Scientist: The surface our minibinder covers is a patch of helices and a connecting loop on an HPt domain-containing protein from Sphingobacterium.

The target is: MNHIDIELINQNMFDSHELIKQFVSMYLIQTPVDLDKLRQALVEGDLQKIGDTAHHIKPTMDYIGAFHLKEKFEELETNSKNEASLDSLRATFGVIDIEMKELLFELEQYEKTI

The 64-residue starting binder is: DEEDEKRFARLAYFFSEYYDIDDAIAILRRIIDDLGREEDGNGPKTGSQKEILRRLLRWFKERQ

The predicted pose of the binder on its target:
């Protein structure tokens, strides 16, 4: 696993099988929706929405130990609030998009084992 | 203790973000009931987890 920390997920969920299932299921359902909102905000050039959506996604990375991605969402939030160019914000999201696809694939494989 | 407070805070945030209060309460009740069925031989650790989850259930019920 390159992006997720299975042992941290288990610890955060008190090693509860049902809680782990609820968390993983909801994360897999909701995170693509949130990423689509962020993607649309970047297409529209809506700096407020870019920052707000990045802020919302950022703490969810702590649940699964994806601290490197948390930093990238923090960068996106901060730079949108400082009115960085849309080209630079879109470039940062390009990296986020690739890494989040890898993370979600890892989590999908993990879901099959629980 | 301090680790249990961090876990409590993370779970409170997780349920607040992904569920309505009523749904969070229903899920927590189910999990607590499931942990109750696992007693015997596993005693103290399961009891501590159950107590944290009951505290979380109270936290959401107070906010209904």
């Amino acid at each position: 696993m390159n992006h997720i920390d299975i042992e941290l997920i288990n610890q955060n969920m008190f090693d509860s099988h049902e809680l782990i299932k609820q968390f993983v299921s909801m994360y897999l359902i909701q995170t693509p929706v949130d990423l689509d909102k962020l993607r649309q905000a970047l297409v529209e050039g809506d700096l407020q929405k870019i920052g707000d959506t990045a802020h919302h996604i950022k703490p969810t990375m702590d649940y699964i130990g994806a601290f490197h991605l948390k930093e990238k969402f923090e960068e996106l939030e901060t730079n949108s609030k400082n009115e960085a160019s849309l080209d630079s914000l879109r470039a940062t999201f390009g990296v986020i998009d690739i890494e989040m696809k890898e993370l979600l694939f890892e989590l999908e494989q993990y879901e099959k084992t629980i | 203790d301090e680790e249990d407070e961090k876990r409590f805070a993370r779970l409170a945030y997780f349920f607040s973000e992904y569920y309505d209060i009523d749904d969070a309460i229903a899920i927590l009740r189910r999990i607590i009931d499931d942990l109750g069925r696992e007693e015997d031989g596993n005693g103290p650790k399961t009891g501590s987890q159950k107590e944290i989850l009951r505290r979380l259930l109270r936290w959401f019920k107070e906010r209904q």

How are the designs judged?

Colleague: Every structure and binding verdict here comes from computation, not experiment. Each design makes replacements in the template, the best binder so far, and is compared with it.

Scientist: Does E17Q/I27T improve or worsen binding?

Colleague: Neither; the prediction looks neutral, so the template stays. Binder Glu17 hydrogen-bonds to target His56, and binder Ile27 rests against target Gln22. The variant cannot be placed reliably, so its contacts are unknown.

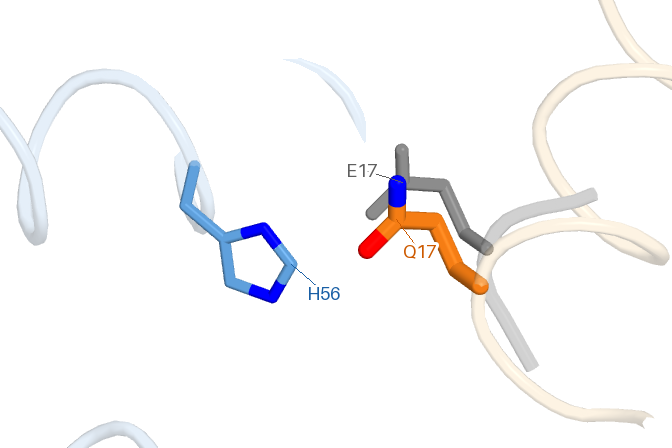
E17Q beside target His56, with the old side chain gray, the new one orange and target residues blue. In every panel, a dashed line is a polar contact in that particular model; only those that persist from model to model count as bonds in the text.

Scientist: Rank F15V/L53F against the template: which binds more strongly?

Colleague: Neither; they are predicted to be equivalent. Shrinking binder Phe15 gives up target Leu19, while the new Phe53 keeps target Phe14 and reaches Ser16 and Leu19. Gains and losses may cancel.

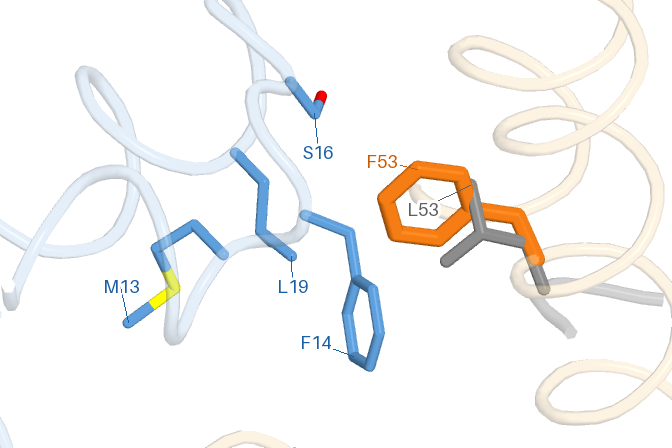
L53F with target Met13, Phe14, Ser16 and Leu19.

Scientist: Would Y18S/D34K be a stronger or weaker candidate?

Colleague: Weaker, the prediction suggests. Binder Tyr18 lies against target Met26 and Gln30, whereas binder Asp34 only grazes target Glu18. Serine may be too small to cover the methionine, though the new arrangement is uncertain.

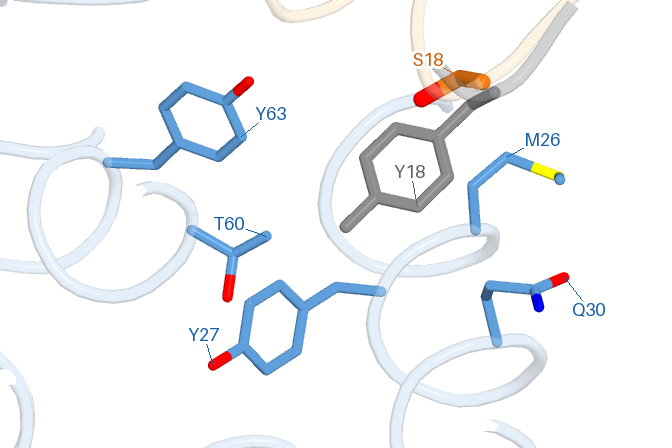
Y18S overlaid on the template's pose, near target Met26 and Gln30.

Scientist: With Y13H/Y18R, would you call the result stronger or weaker?

Colleague: Weaker, as modelled. The replaced tyrosines cover target Pro59 and Met26, respectively. No dependable pose emerges, but charged arginine plausibly suits that methionine poorly.

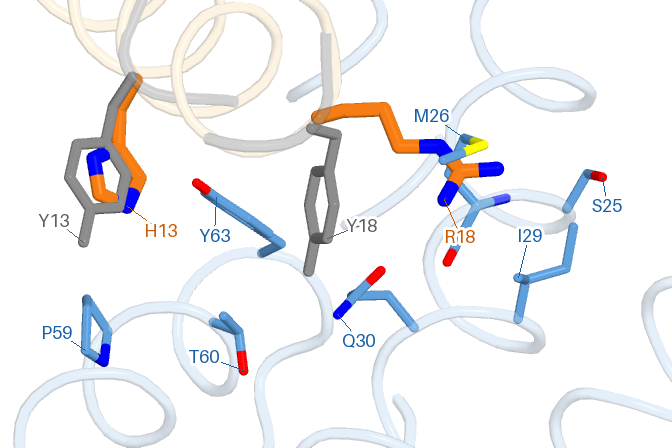
Y13H/Y18R overlaid on the template's pose, near target Met26, Gln30 and Pro59.

Scientist: Can F15L/Y18D be regarded as beneficial?

Colleague: No, it is predicted to be detrimental. The new contacts are unresolved. Leucine preserves the nonpolar character that binder Phe15 offers target Leu19, so I suspect the aspartate, which replaces a ring beside target Met26 with a charge.

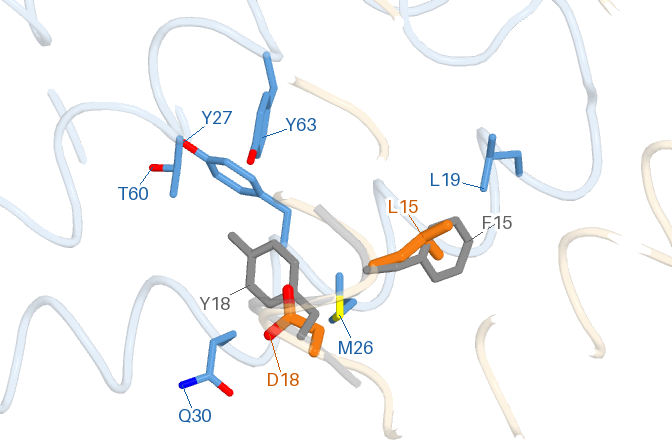
F15L/Y18D with target Leu19, Met26 and Gln30.

Scientist: Does Y13L/L53E improve or worsen binding?

Colleague: It worsens predicted binding. Binder Tyr13 meets target Pro59, and binder Leu53, on the third helix, meets target Phe14. Glutamate may be unwelcome beside that ring, although the variant's placement is unclear.

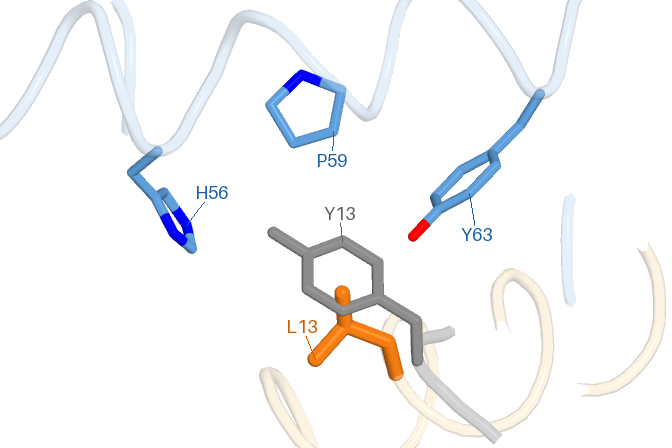
Y13L with target His56, Pro59 and Tyr63.

Scientist: Which binds more strongly, Q49K/L53Y or the template?

Colleague: The template, by prediction. Both original residues touch target Phe14, and binder Gln49 also hydrogen-bonds to its backbone. The replacements may disturb this hold on the loop, but no trustworthy pose shows how.

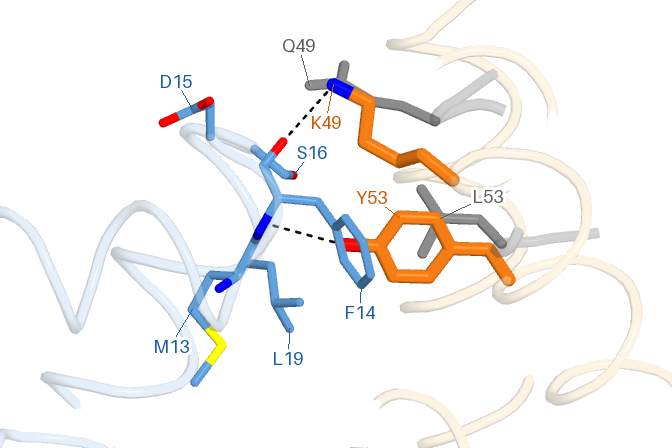
Q49K/L53Y with target Phe14, Asp15, Ser16 and Leu19.

Scientist: Would F14L/Y18L be a stronger or weaker candidate?

Colleague: Neither; it seems equivalent in the model, and is not kept. Binder Leu14 retains the phenylalanine's partners, target Phe23 and Tyr63, and adds Met13. Binder Leu18 keeps target Met26 and trades Gln30 for Phe23. Nonpolar bulk apparently serves here even without rings.

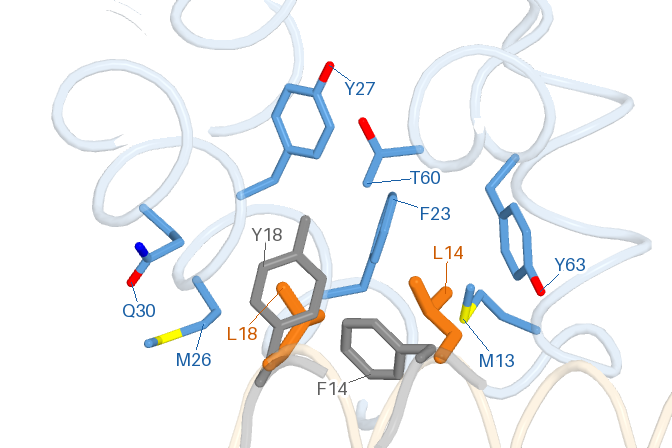
F14L/Y18L with target Met13, Phe23, Met26 and Tyr63.

Scientist: Would you call R7T/Q49F a stronger or weaker binder?

Colleague: Weaker, as computed. Binder Arg7 and Gln49 hydrogen-bond to the target backbone at Gln11 and Phe14, respectively. The new geometry is uncertain, but threonine has less reach, and phenylalanine's side chain cannot make such a bond.

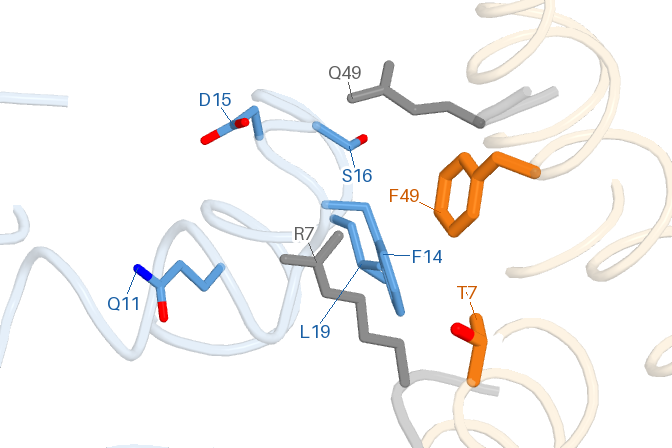
R7T/Q49F with target Gln11, Phe14 and Asp15.

Scientist: Is E17S/I31K beneficial for engaging the target?

Colleague: No, it is expected to be detrimental. Serine may fall short of target His56, while lysine puts a charge where binder Ile31 meets target Glu18 and Leu19. Without a settled pose, either could be responsible.

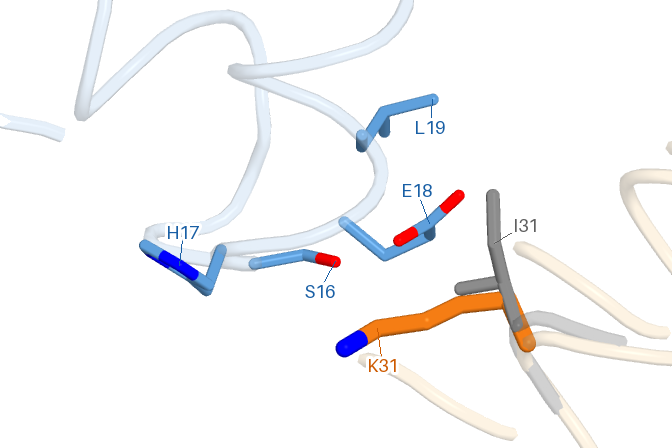
I31K overlaid on the template's pose, near target Glu18 and Leu19.

Scientist: Can you tell me whether Q49D/L53K improves or worsens binding?

Colleague: It worsens it, in the prediction. Two neutral binder residues touching target Phe14 become charged. Their new contacts are unknown, but shielding charges from water beside an aromatic ring could be costly.

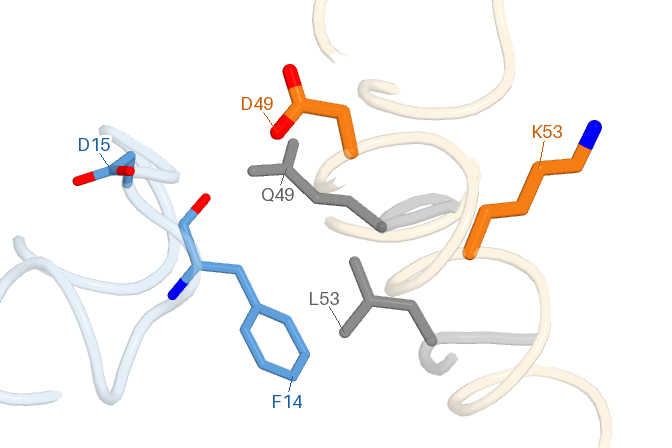
Q49D/L53K overlaid on the template's pose, near target Phe14 and Asp15.

Scientist: How does Y13E/D34G rank against the template?

Colleague: The variant appears stronger in the model and becomes the template. Binder Glu13 leaves target Pro59 and just brushes Tyr63, while binder Gly34 has no lasting contact. Elsewhere, binder Arg7 gains packing against target Gln11 and Asn12, and binder Leu53 shifts from target Phe14 to Leu19. These contacts do not clearly explain the gain.

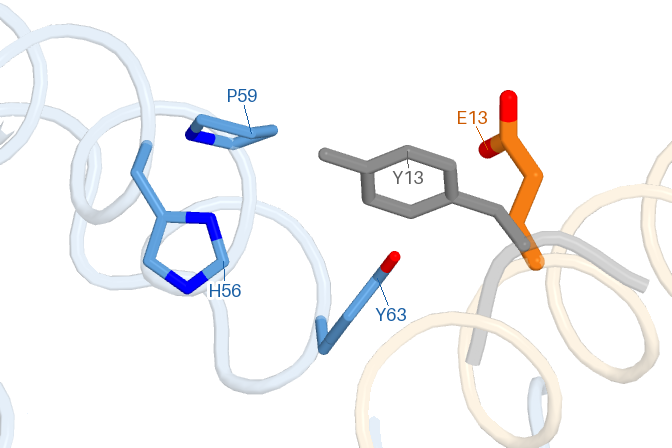
Y13E with target His56, Pro59 and Tyr63.

Scientist: Would E13F/Q49N be a stronger or weaker candidate?

Colleague: Weaker, it seems from the prediction. In this template, binder Gln49 hydrogen-bonds to the backbone of target Asp15 and leans on Ser16. The shorter asparagine may not reach, or losing the binder's acid at 13 may matter; the variant's pose is unresolved.

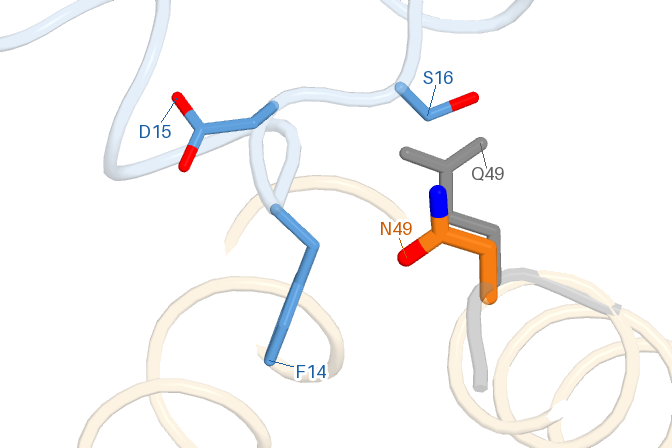
Q49N overlaid on the template's pose, near target Phe14, Asp15 and Ser16.

Scientist: If L11V/L53I is made, is the result stronger or weaker?

Colleague: Stronger, as predicted, and both replacements carry forward. Binder Val11 keeps target Met13 and Phe14 but lets go of Leu19, which binder Ile53 touches as the leucine does. These beta-branched side chains may fit more neatly, but no new contact accounts for it.

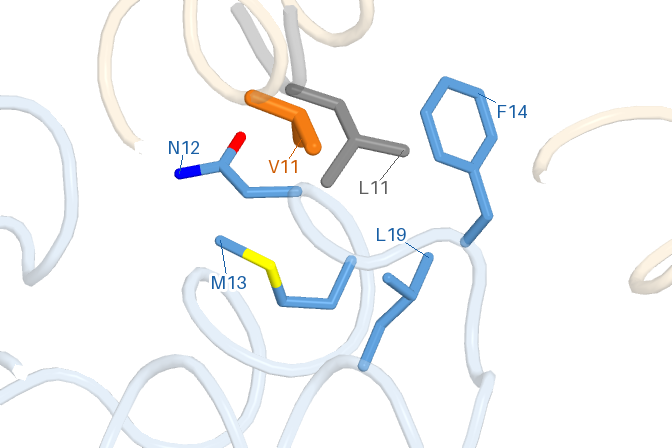
L11V with target Met13, Phe14 and Leu19.

Scientist: Can E13S/F15W be regarded as beneficial?

Colleague: No, the computed effect is detrimental. Binder Ser13 still skims target Tyr63, and binder Trp15 meets target Leu19 and Gln22, like the template's phenylalanine. Unchanged partners leave the cause open; lost charge or added bulk could contribute.

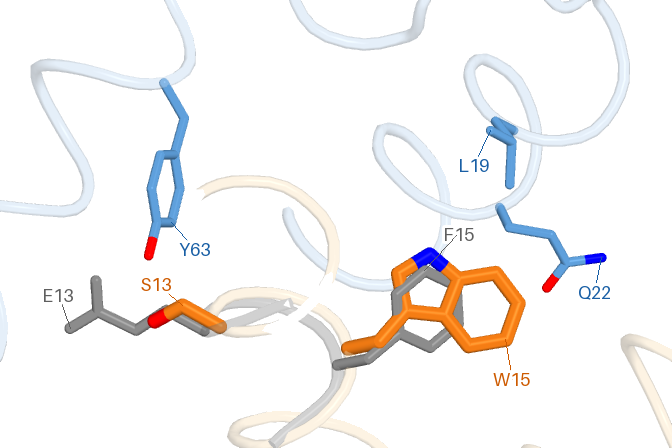
E13S/F15W with target Leu19, Gln22 and Tyr63.

Scientist: Does E13D/E17R improve or worsen binding?

Colleague: It greatly improves predicted binding, giving a new template. Binder Asp13 turns a glancing contact with target Tyr63 into a hydrogen bond. Binder Arg17 keeps the glutamate's bonding and packing with target His56, adds hydrogen bonds to that residue's backbone and to Tyr63, and lies against Thr60. Binder Lys45 also gains a salt bridge to target Asp15. Arginine's reach and multiple donors probably suit this polar patch, though the replacements share the credit.

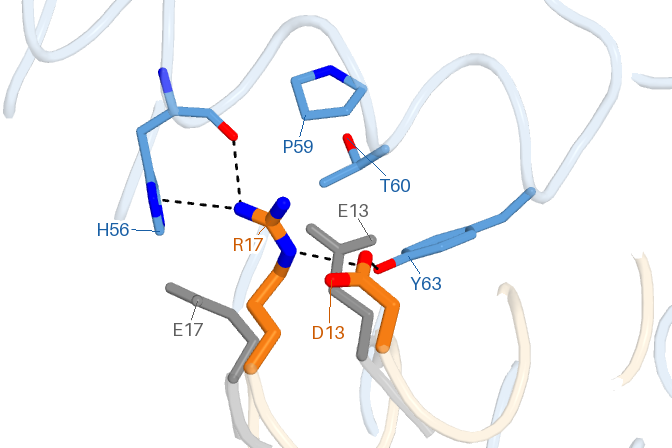
E13D/E17R with target His56, Thr60 and Tyr63.

Scientist: Rank F14S/R17L against the template: which is stronger?

Colleague: The template, by a wide predicted margin. Binder Leu17 loses arginine's hydrogen bonds and scarcely reaches target His56 and Thr60. Binder Ser14 keeps target Phe23 and Tyr63 but loses Met26, and binder Asp13 no longer bonds to target Tyr63. Both polar and nonpolar contacts seem to suffer.

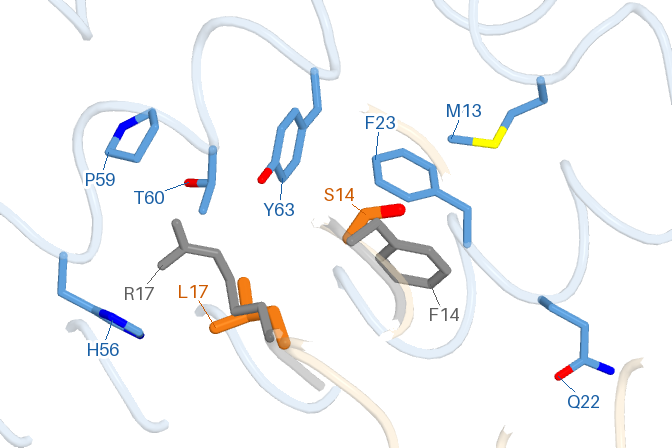
F14S/R17L with target Phe23, His56, Thr60 and Tyr63.

Scientist: Would R7A/Q49M be a stronger or weaker candidate?

Colleague: Far weaker, the model suggests. Binder Ala7 keeps target Asn12 and Phe14 but loses Gln11. Binder Met49 still touches target Ser16, yet lacks the amide that bonds to the backbone of target Phe14 and Asp15. That probably loosens the loop contact, although neither replacement is tested alone.

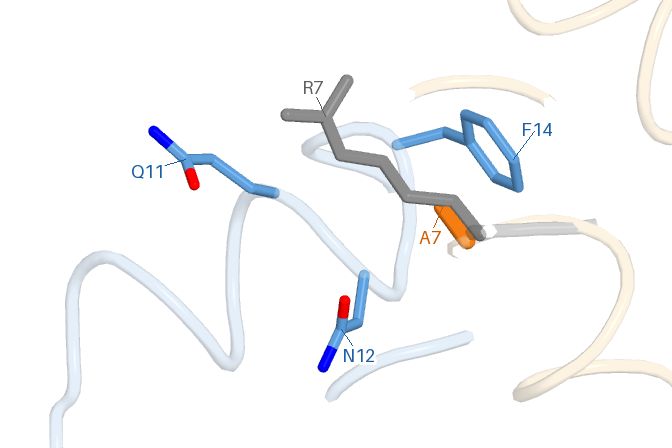
R7A with target Gln11, Asn12 and Phe14.

Scientist: Would you call R10L/I52V a stronger or weaker binder?

Colleague: Stronger, by prediction, so both are kept. Binder Leu10 exchanges arginine's hydrogen bond to target Asn12 for packing against Asn12 and Tyr63. Binder Val52 retains target Phe14, and binder Ile31 regains target Leu19. The added nonpolar contact may outweigh the lost bond.

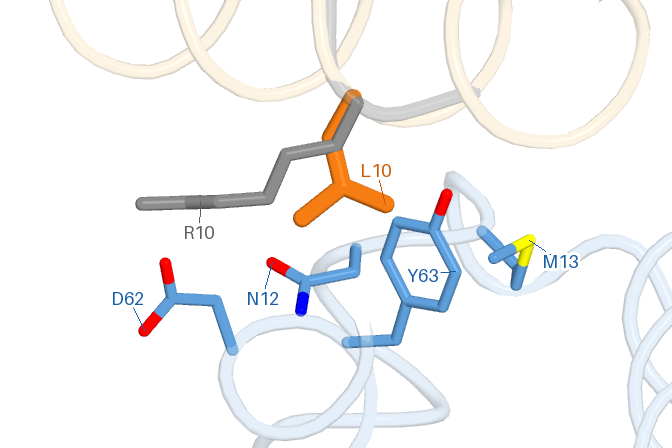
R10L with target Asn12 and Tyr63.

Scientist: Which design is best overall?

Colleague: That one, carrying R10L/L11V/Y13D/E17R/D34G/I52V/L53I. It is predicted to bind far better than the start, with a confidently modelled interface.

Its sequence is: DEEDEKRFALVADFFSRYYDIDDAIAILRRIIDGLGREEDGNGPKTGSQKEVIRRLLRWFKERQ

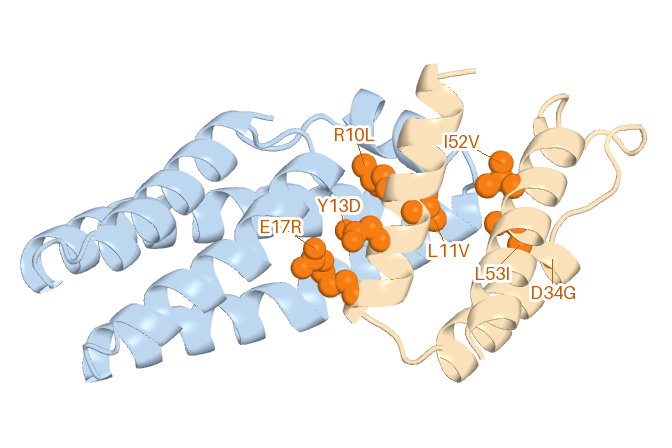
The final complex, with the target pale blue, the binder pale orange and side chains that differ from the start as orange spheres.

Scientist: What does this target want from a binder?

Colleague: The predictions favor a nonpolar center: binder Val11, Phe14, Phe15 and Tyr18 covering target Met13, Phe14, Leu19, Phe23 and Met26, supported by binder Leu10, Ile31, Val52 and Ile53. Leucine is tolerated at binder positions 14 and 18. On one side, they favor binder Asp13 and Arg17, a short acid and a long donor, at the target's His56 and Tyr63 patch. On the other, they favor binder Gln49's amide on the target loop's backbone, with binder Arg7 and Lys45 alongside.

Because replacements come in pairs, individual blame is an inference. Still, the predictions argue against small polar or charged residues at binder position 18, charges at 31 or 53, shortening Arg7, replacing Gln49, or giving up the bulk at 14 together with the hydrogen bonds at 17.